Interviewer: How does a small helical binder cover exposed aromatic rings while also suiting the charged side chains around them? That is the problem at this site on a DUF523 domain-containing protein from Peptostreptococcaceae.

The target is: MRKPKIVVSECLYGTKCRYDGQGYNDKVIQSLKDYVDIQTVCPELAIGLSIPREPIRIEMNKENEEYRLIDYNSKNDYTNQMTEFSEEFINGLDDIDGFILKSRSPTCGLKDAKVYYCGNKCSIRSNENGFFSQKIIDKYDYLPIENEGRLKNYNIRDNFFTRIFFIPELYN

The starting minibinder is: DPFAEFLPRMPDRIDSYMRNRLGGDEGSPEYRRLRDAKRDLEEAVATGDKERILEIMQVLREILRQN

Designer: All structures and outcomes here are computed, not measured. The binder's first and third helices lie against the target's Tyr35, Phe161, Phe165 and Phe166, with target Asp34, Asp97 and Asp158 nearby. Each trial makes substitutions in the best binder so far, the baseline.

Interviewer: Would L54I with L60R be expected to raise or lower binding?

Designer: Lower it, most likely, so neither is kept. In the binder's third helix, Ile54 retains target Tyr35 and adds Lys3, while Arg60 still meets target Phe166. Placing a charge by that hydrophobic ring may be costly, but this trial cannot separate the substitutions.

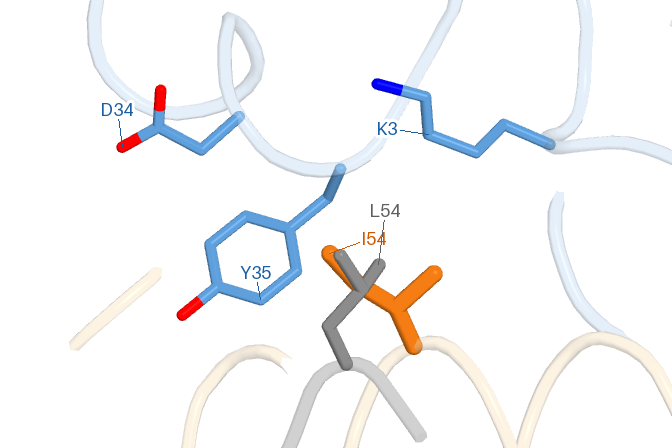
L54I near target Lys3, Asp34 and Tyr35, with the old side chain gray, the new one orange and target residues blue. These views use one predicted model apiece and draw its polar contacts as dashes; the discussion ignores those that don't recur across predictions.

Interviewer: Is the E5D variant a stronger binder than the baseline?

Designer: No, it is predicted to be equivalent, and the baseline stays. The binder's Glu5, in the first helix, only grazes target Arg157. The shorter aspartate has no lasting contact, so there seems little to lose.

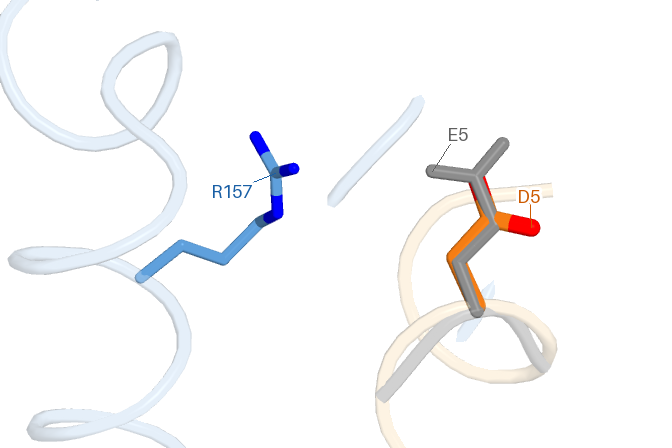
E5D beside target Arg157.

Interviewer: Would R9N with N20H hurt the binder's grip?

Designer: Yes, the pair is predicted to weaken binding and is dropped. In the first helix, binder residue 9 exchanges a salt bridge to target Asp158 for a hydrogen bond to Tyr154. Binder residue 20 makes no stable contact either way. The lost charge pairing is a plausible cause, though N20H could contribute.

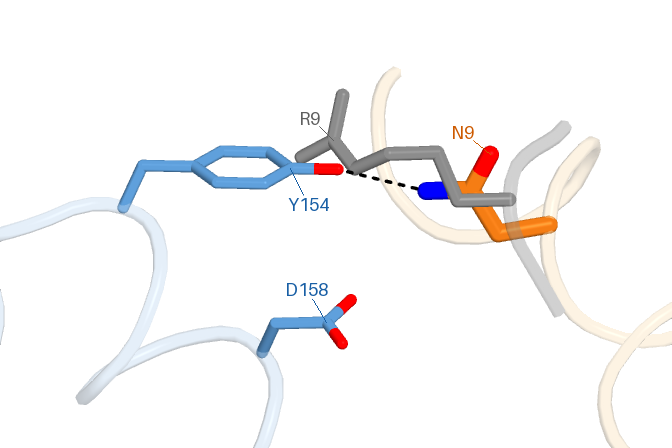
R9N with target Tyr154 and Asp158.

Interviewer: Should F3A raise or lower binding?

Designer: Lower it greatly, by prediction, so Phe3 stays. This ring near the binder's N-terminus nestles among target Ser31, Leu32, Tyr35, Phe161 and Phe165. Alanine keeps the backbone hydrogen bond to Ser31 and still touches Tyr35, but loses the leucine and both phenylalanines. Neighbouring binder residues gain contacts, yet apparently cannot make up for the missing ring.

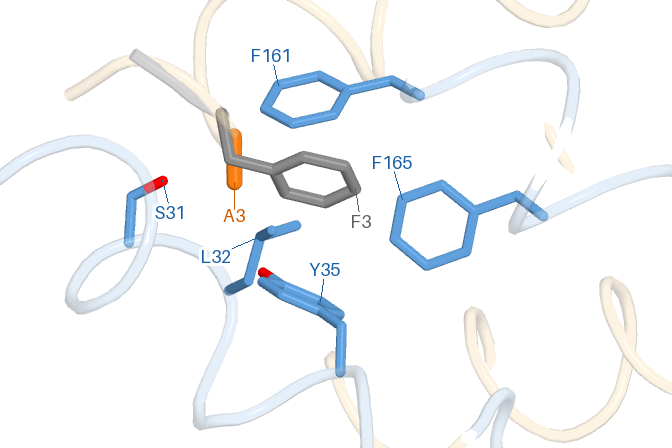
F3A among target Ser31, Leu32, Tyr35, Phe161 and Phe165.

Interviewer: Does R61I make a stronger binder?

Designer: No, the modelled binding is about equal, and Arg61 remains. From the third helix, it forms a salt bridge with target Asp97 and hydrogen bonds to the backbone of Arg2 and Phe165. Isoleucine loses these but still rests against target Pro4 and Phe165. Those polar bonds may barely repay the cost of shedding water, or new contacts from binder Arg9 and Arg13 may compensate.

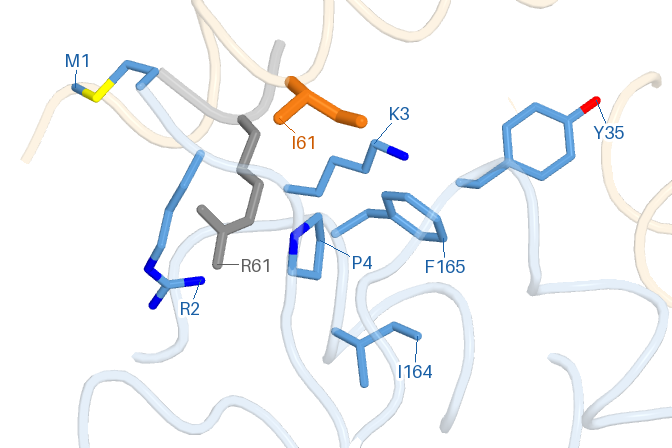
R61I with target residues including Arg2, Lys3, Pro4 and Phe165.

Interviewer: Would Y17R with M57T loosen the binder's hold?

Designer: Yes, weaker binding is expected, so both are discarded. The binder's Tyr17 lies against target Ile167, whereas arginine just brushes Glu169. The binder's Met57 covers target Phe165 and Phe166, whereas the small, polar threonine hardly reaches Phe165. Both give up hydrophobic contact, and either could be responsible.

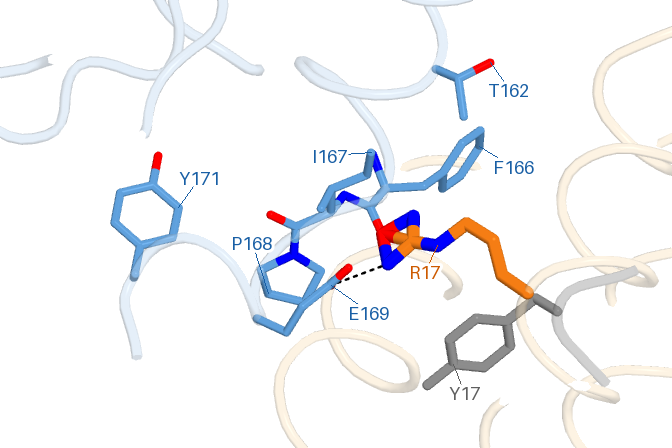
Y17R with target residues including Phe166, Ile167 and Glu169.

Interviewer: Which way would L60I with E62A move binding?

Designer: Neither way, by prediction, and the baseline stands. In the third helix, isoleucine meets target Phe166 as leucine does, while alanine gives up the glutamate's contact with target Met1. That contact looks dispensable, at least in this pairing.

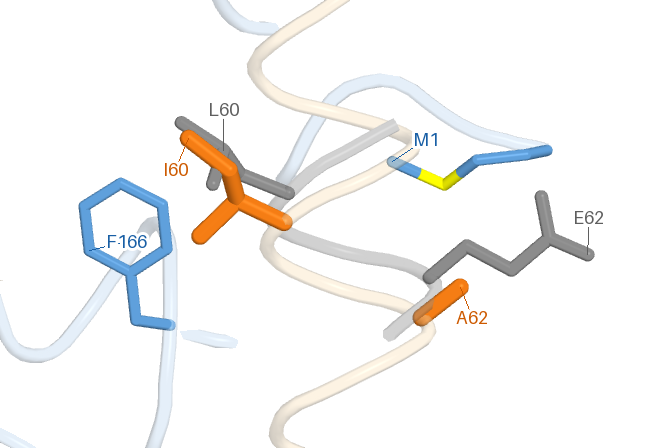
L60I and E62A with target Met1 and Phe166.

Interviewer: Is the S16R variant stronger than the baseline?

Designer: Yes, it is predicted to be stronger and becomes the baseline. The binder's Ser16, in the first helix, has no lasting target contact, while the longer arginine just reaches target Tyr171 and Asn172. Nearby, binder Arg13 trades its packing against target Asp158 and Thr162 for a salt bridge to Asp158 and contact with Leu170. Since Arg16 touches so lightly, the benefit may be partly indirect.

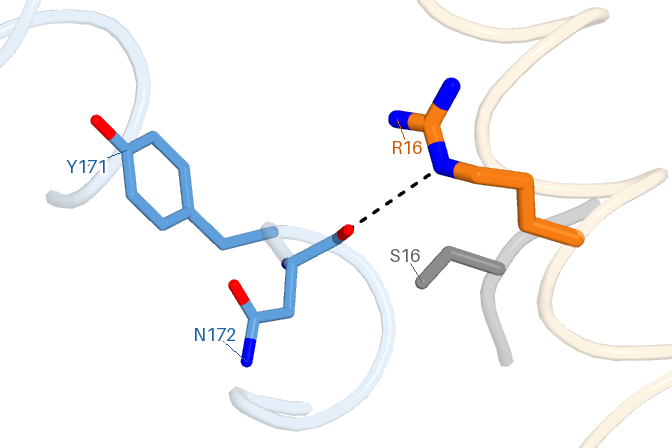
S16R beside target Tyr171 and Asn172.

Interviewer: Would P2I raise or lower binding relative to that baseline?

Designer: Neither; computed binding is about unchanged, so Pro2 stays. At the start of the first helix, proline touches target Val28, Ser31 and Arg157, and isoleucine keeps only Arg157. Polar bonds elsewhere are both lost and gained, perhaps balancing out.

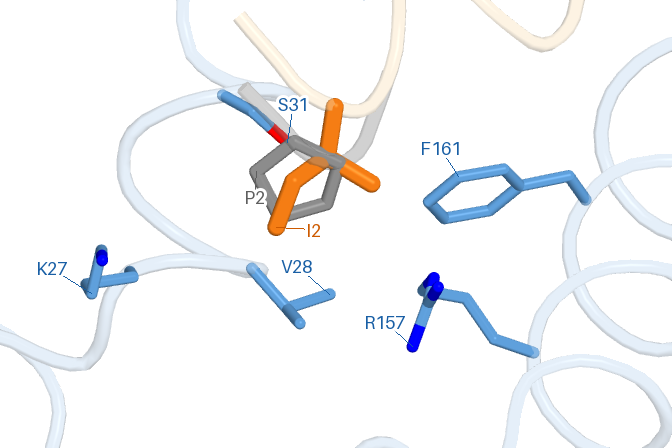
P2I with target residues including Val28, Ser31 and Arg157.

Interviewer: Does R21Y give a stronger binder?

Designer: No, a weaker one in the prediction, and it is set aside. The binder's Arg21, further along the first helix, lies against target Glu169 and forms a salt bridge with it. Tyrosine keeps the contact without the charge, which suggests that the charge is what counts.

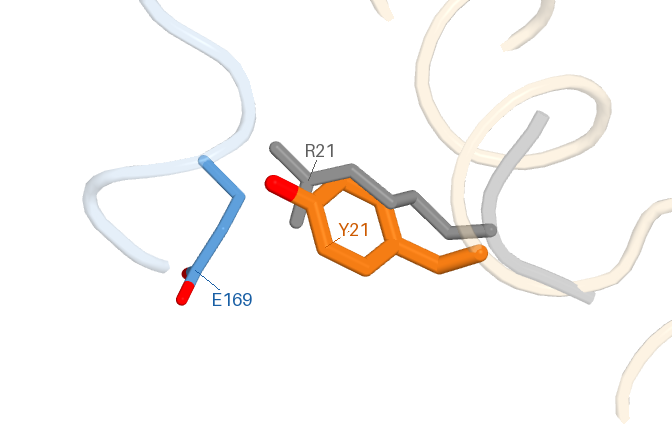
R21Y beside target Glu169.

Interviewer: Would L64F hurt the grip?

Designer: Yes, it is expected to weaken binding, so Leu64 stays. At the end of the binder's third helix, both side chains touch target Phe166, Ile167 and Leu170. Those contacts don't explain the decline, though a rigid ring may fit less comfortably than leucine.

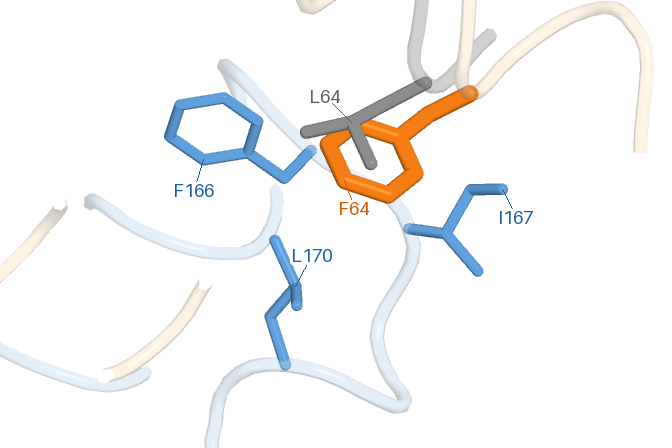
L64F against target Phe166, Ile167 and Leu170.

Interviewer: Is I14L expected to raise or lower binding?

Designer: Lower it, most likely, and it is not kept. Ile14, in the binder's first helix, skims target Leu170, while leucine makes no stable contact. Binder Arg13 also loses Leu170, and binder Arg65 loses its salt bridge to target Asp97. The altered branching may shift how the helices sit.

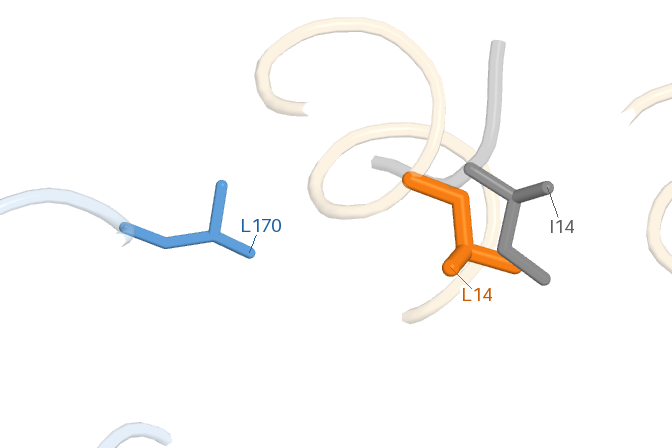
I14L near target Leu170.

Interviewer: Is the variant with M57I and Q58K a stronger binder?

Designer: No, it is modelled as weaker, and the baseline holds. In the third helix, Ile57 keeps target Phe165 but loses the methionine's contact with Phe166. Binder residue 58 grazes target Met1 and Lys3 before and after. Reduced cover of Phe166 could matter, as could a positive charge near Lys3.

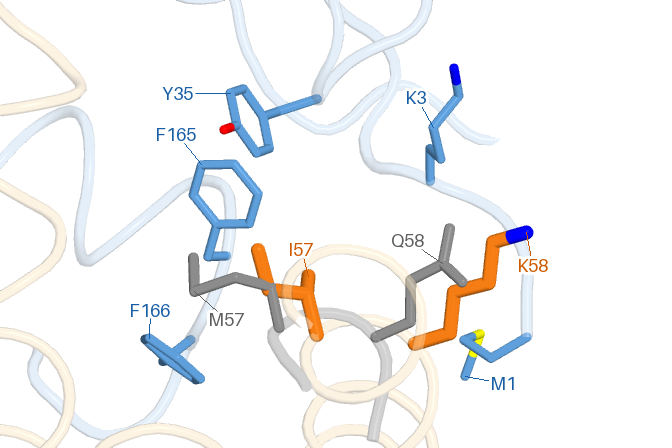
M57I and Q58K with target Met1, Lys3, Tyr35, Phe165 and Phe166.

Interviewer: Would M10I with M57I weaken the hold?

Designer: No, the pair is predicted to improve it, and both join S16R in the baseline. In the first helix, Ile10 keeps target Phe166 but gives up Leu170. Binder Ile57 now touches both Phe165 and Phe166, as methionine does, and binder Phe6 also reaches Phe166. Less flexible side chains may fit more snugly around that ring, though this trial alone credits neither substitution.

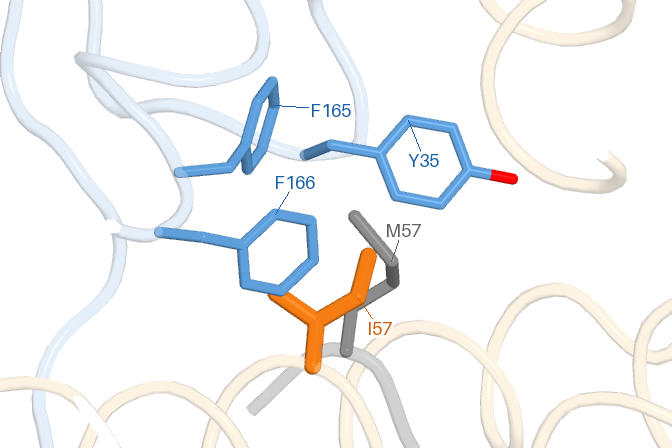
M57I with target Tyr35, Phe165 and Phe166.

Interviewer: Would L54M with L60R raise or lower binding?

Designer: Lower it sharply, by prediction, so both leucines stay. Binder Met54 keeps target Tyr35 and swaps Lys3 for Phe165, while binder Arg60 still meets Phe166. Elsewhere, binder Phe6 loses Phe166, and binder Arg9 approaches the like-charged target Arg157. Both variants containing L60R fare worse, which casts suspicion on that charge, but neither isolates it.

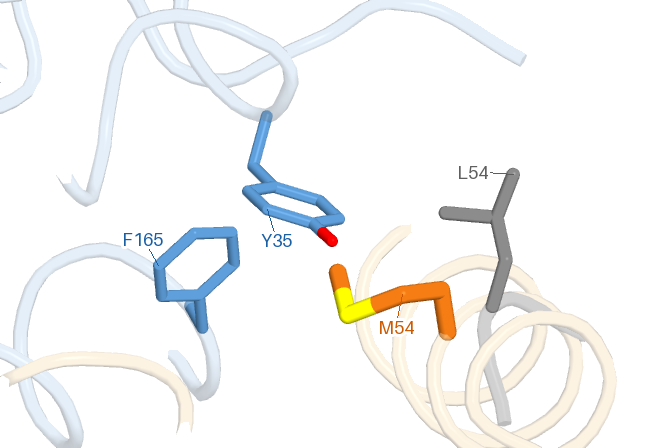
L54M near target Tyr35 and Phe165, with the old binder laid onto the new pose.

Interviewer: Does D1Y with F6K make a stronger binder?

Designer: No, a far weaker one is predicted, and it is rejected. The binder's terminal Asp1 only brushes target Ser31, but its Phe6 lies against target Asp158, Phe161, Thr162 and Phe166. The variant cannot be placed reliably on the target, so its contacts are unknown. Replacing a central ring with a charge is the likelier cause, although D1Y may contribute.

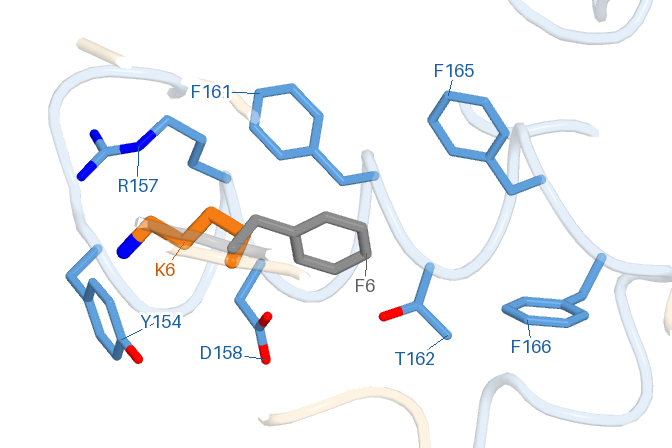
F6K with target residues including Asp158, Phe161, Thr162 and Phe166.

Interviewer: Would Q58K alone hurt the grip?

Designer: No, predicted binding holds steady, and Gln58 stays. Either side chain rests against target Met1 from the third helix. This variant differs from the weaker one carrying M57I and Q58K only by M10I, which suggests that binder Ile10 helps, at least alongside Ile57.

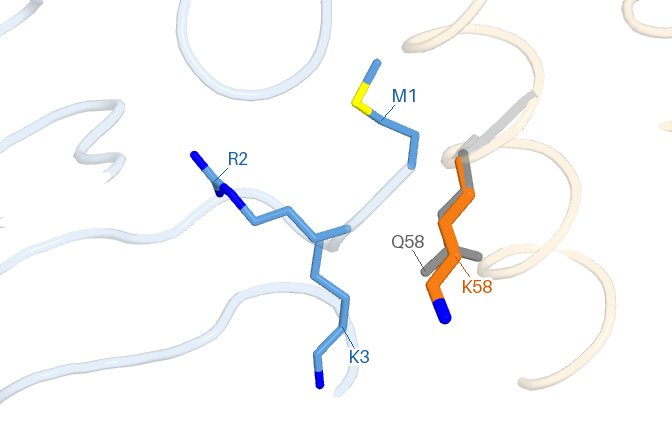
Q58K beside target Met1, Arg2 and Lys3.

Interviewer: Which design comes out best overall?

Designer: The one carrying M10I, S16R and M57I, which is predicted to bind far better than the start: DPFAEFLPRIPDRIDRYMRNRLGGDEGSPEYRRLRDAKRDLEEAVATGDKERILEIIQVLREILRQN

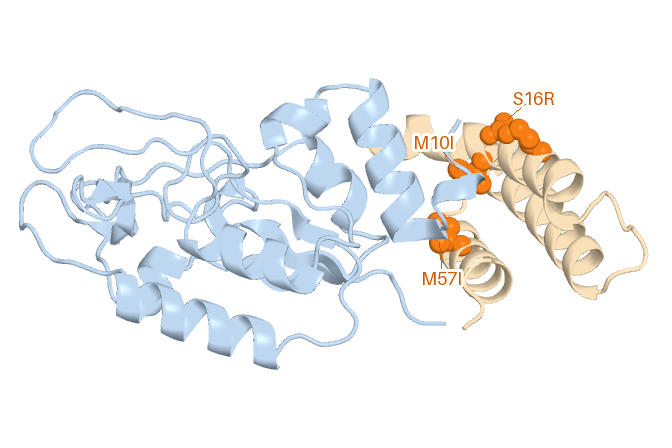
The whole final complex, with the target pale blue, the binder pale orange and the side chains changed by M10I, S16R and M57I as orange spheres.

Interviewer: So what does this target want from a binder?

Designer: The predictions favor a closely fitted hydrophobic centre. The clearest case is an aromatic ring at binder position 3, reaching target Leu32, Phe161 and Phe165, probably with another at position 6. Around target Phe165 and Phe166, they favor the binder's Ile10 and Ile57 together, an aliphatic residue at 60 and leucine at 64. Binder Ile14 is worth keeping, as are Tyr17 and Leu54, though the evidence for those two comes from paired substitutions.

At the edge, they favor binder arginines: at 21 for target Glu169, at 16 near the target's C-terminus, and probably at 9 near target Tyr154 and Asp158. Binder Arg13 also pairs with Asp158, but no trial varies it. Binder positions 2, 5, 58, 61 and 62 tolerate the substitutions tried. The predictions argue against shrinking the binder's central hydrophobic side chains, putting phenylalanine at 64 or removing the charge at 21, and, less certainly, against placing a positive charge at 6 or 60.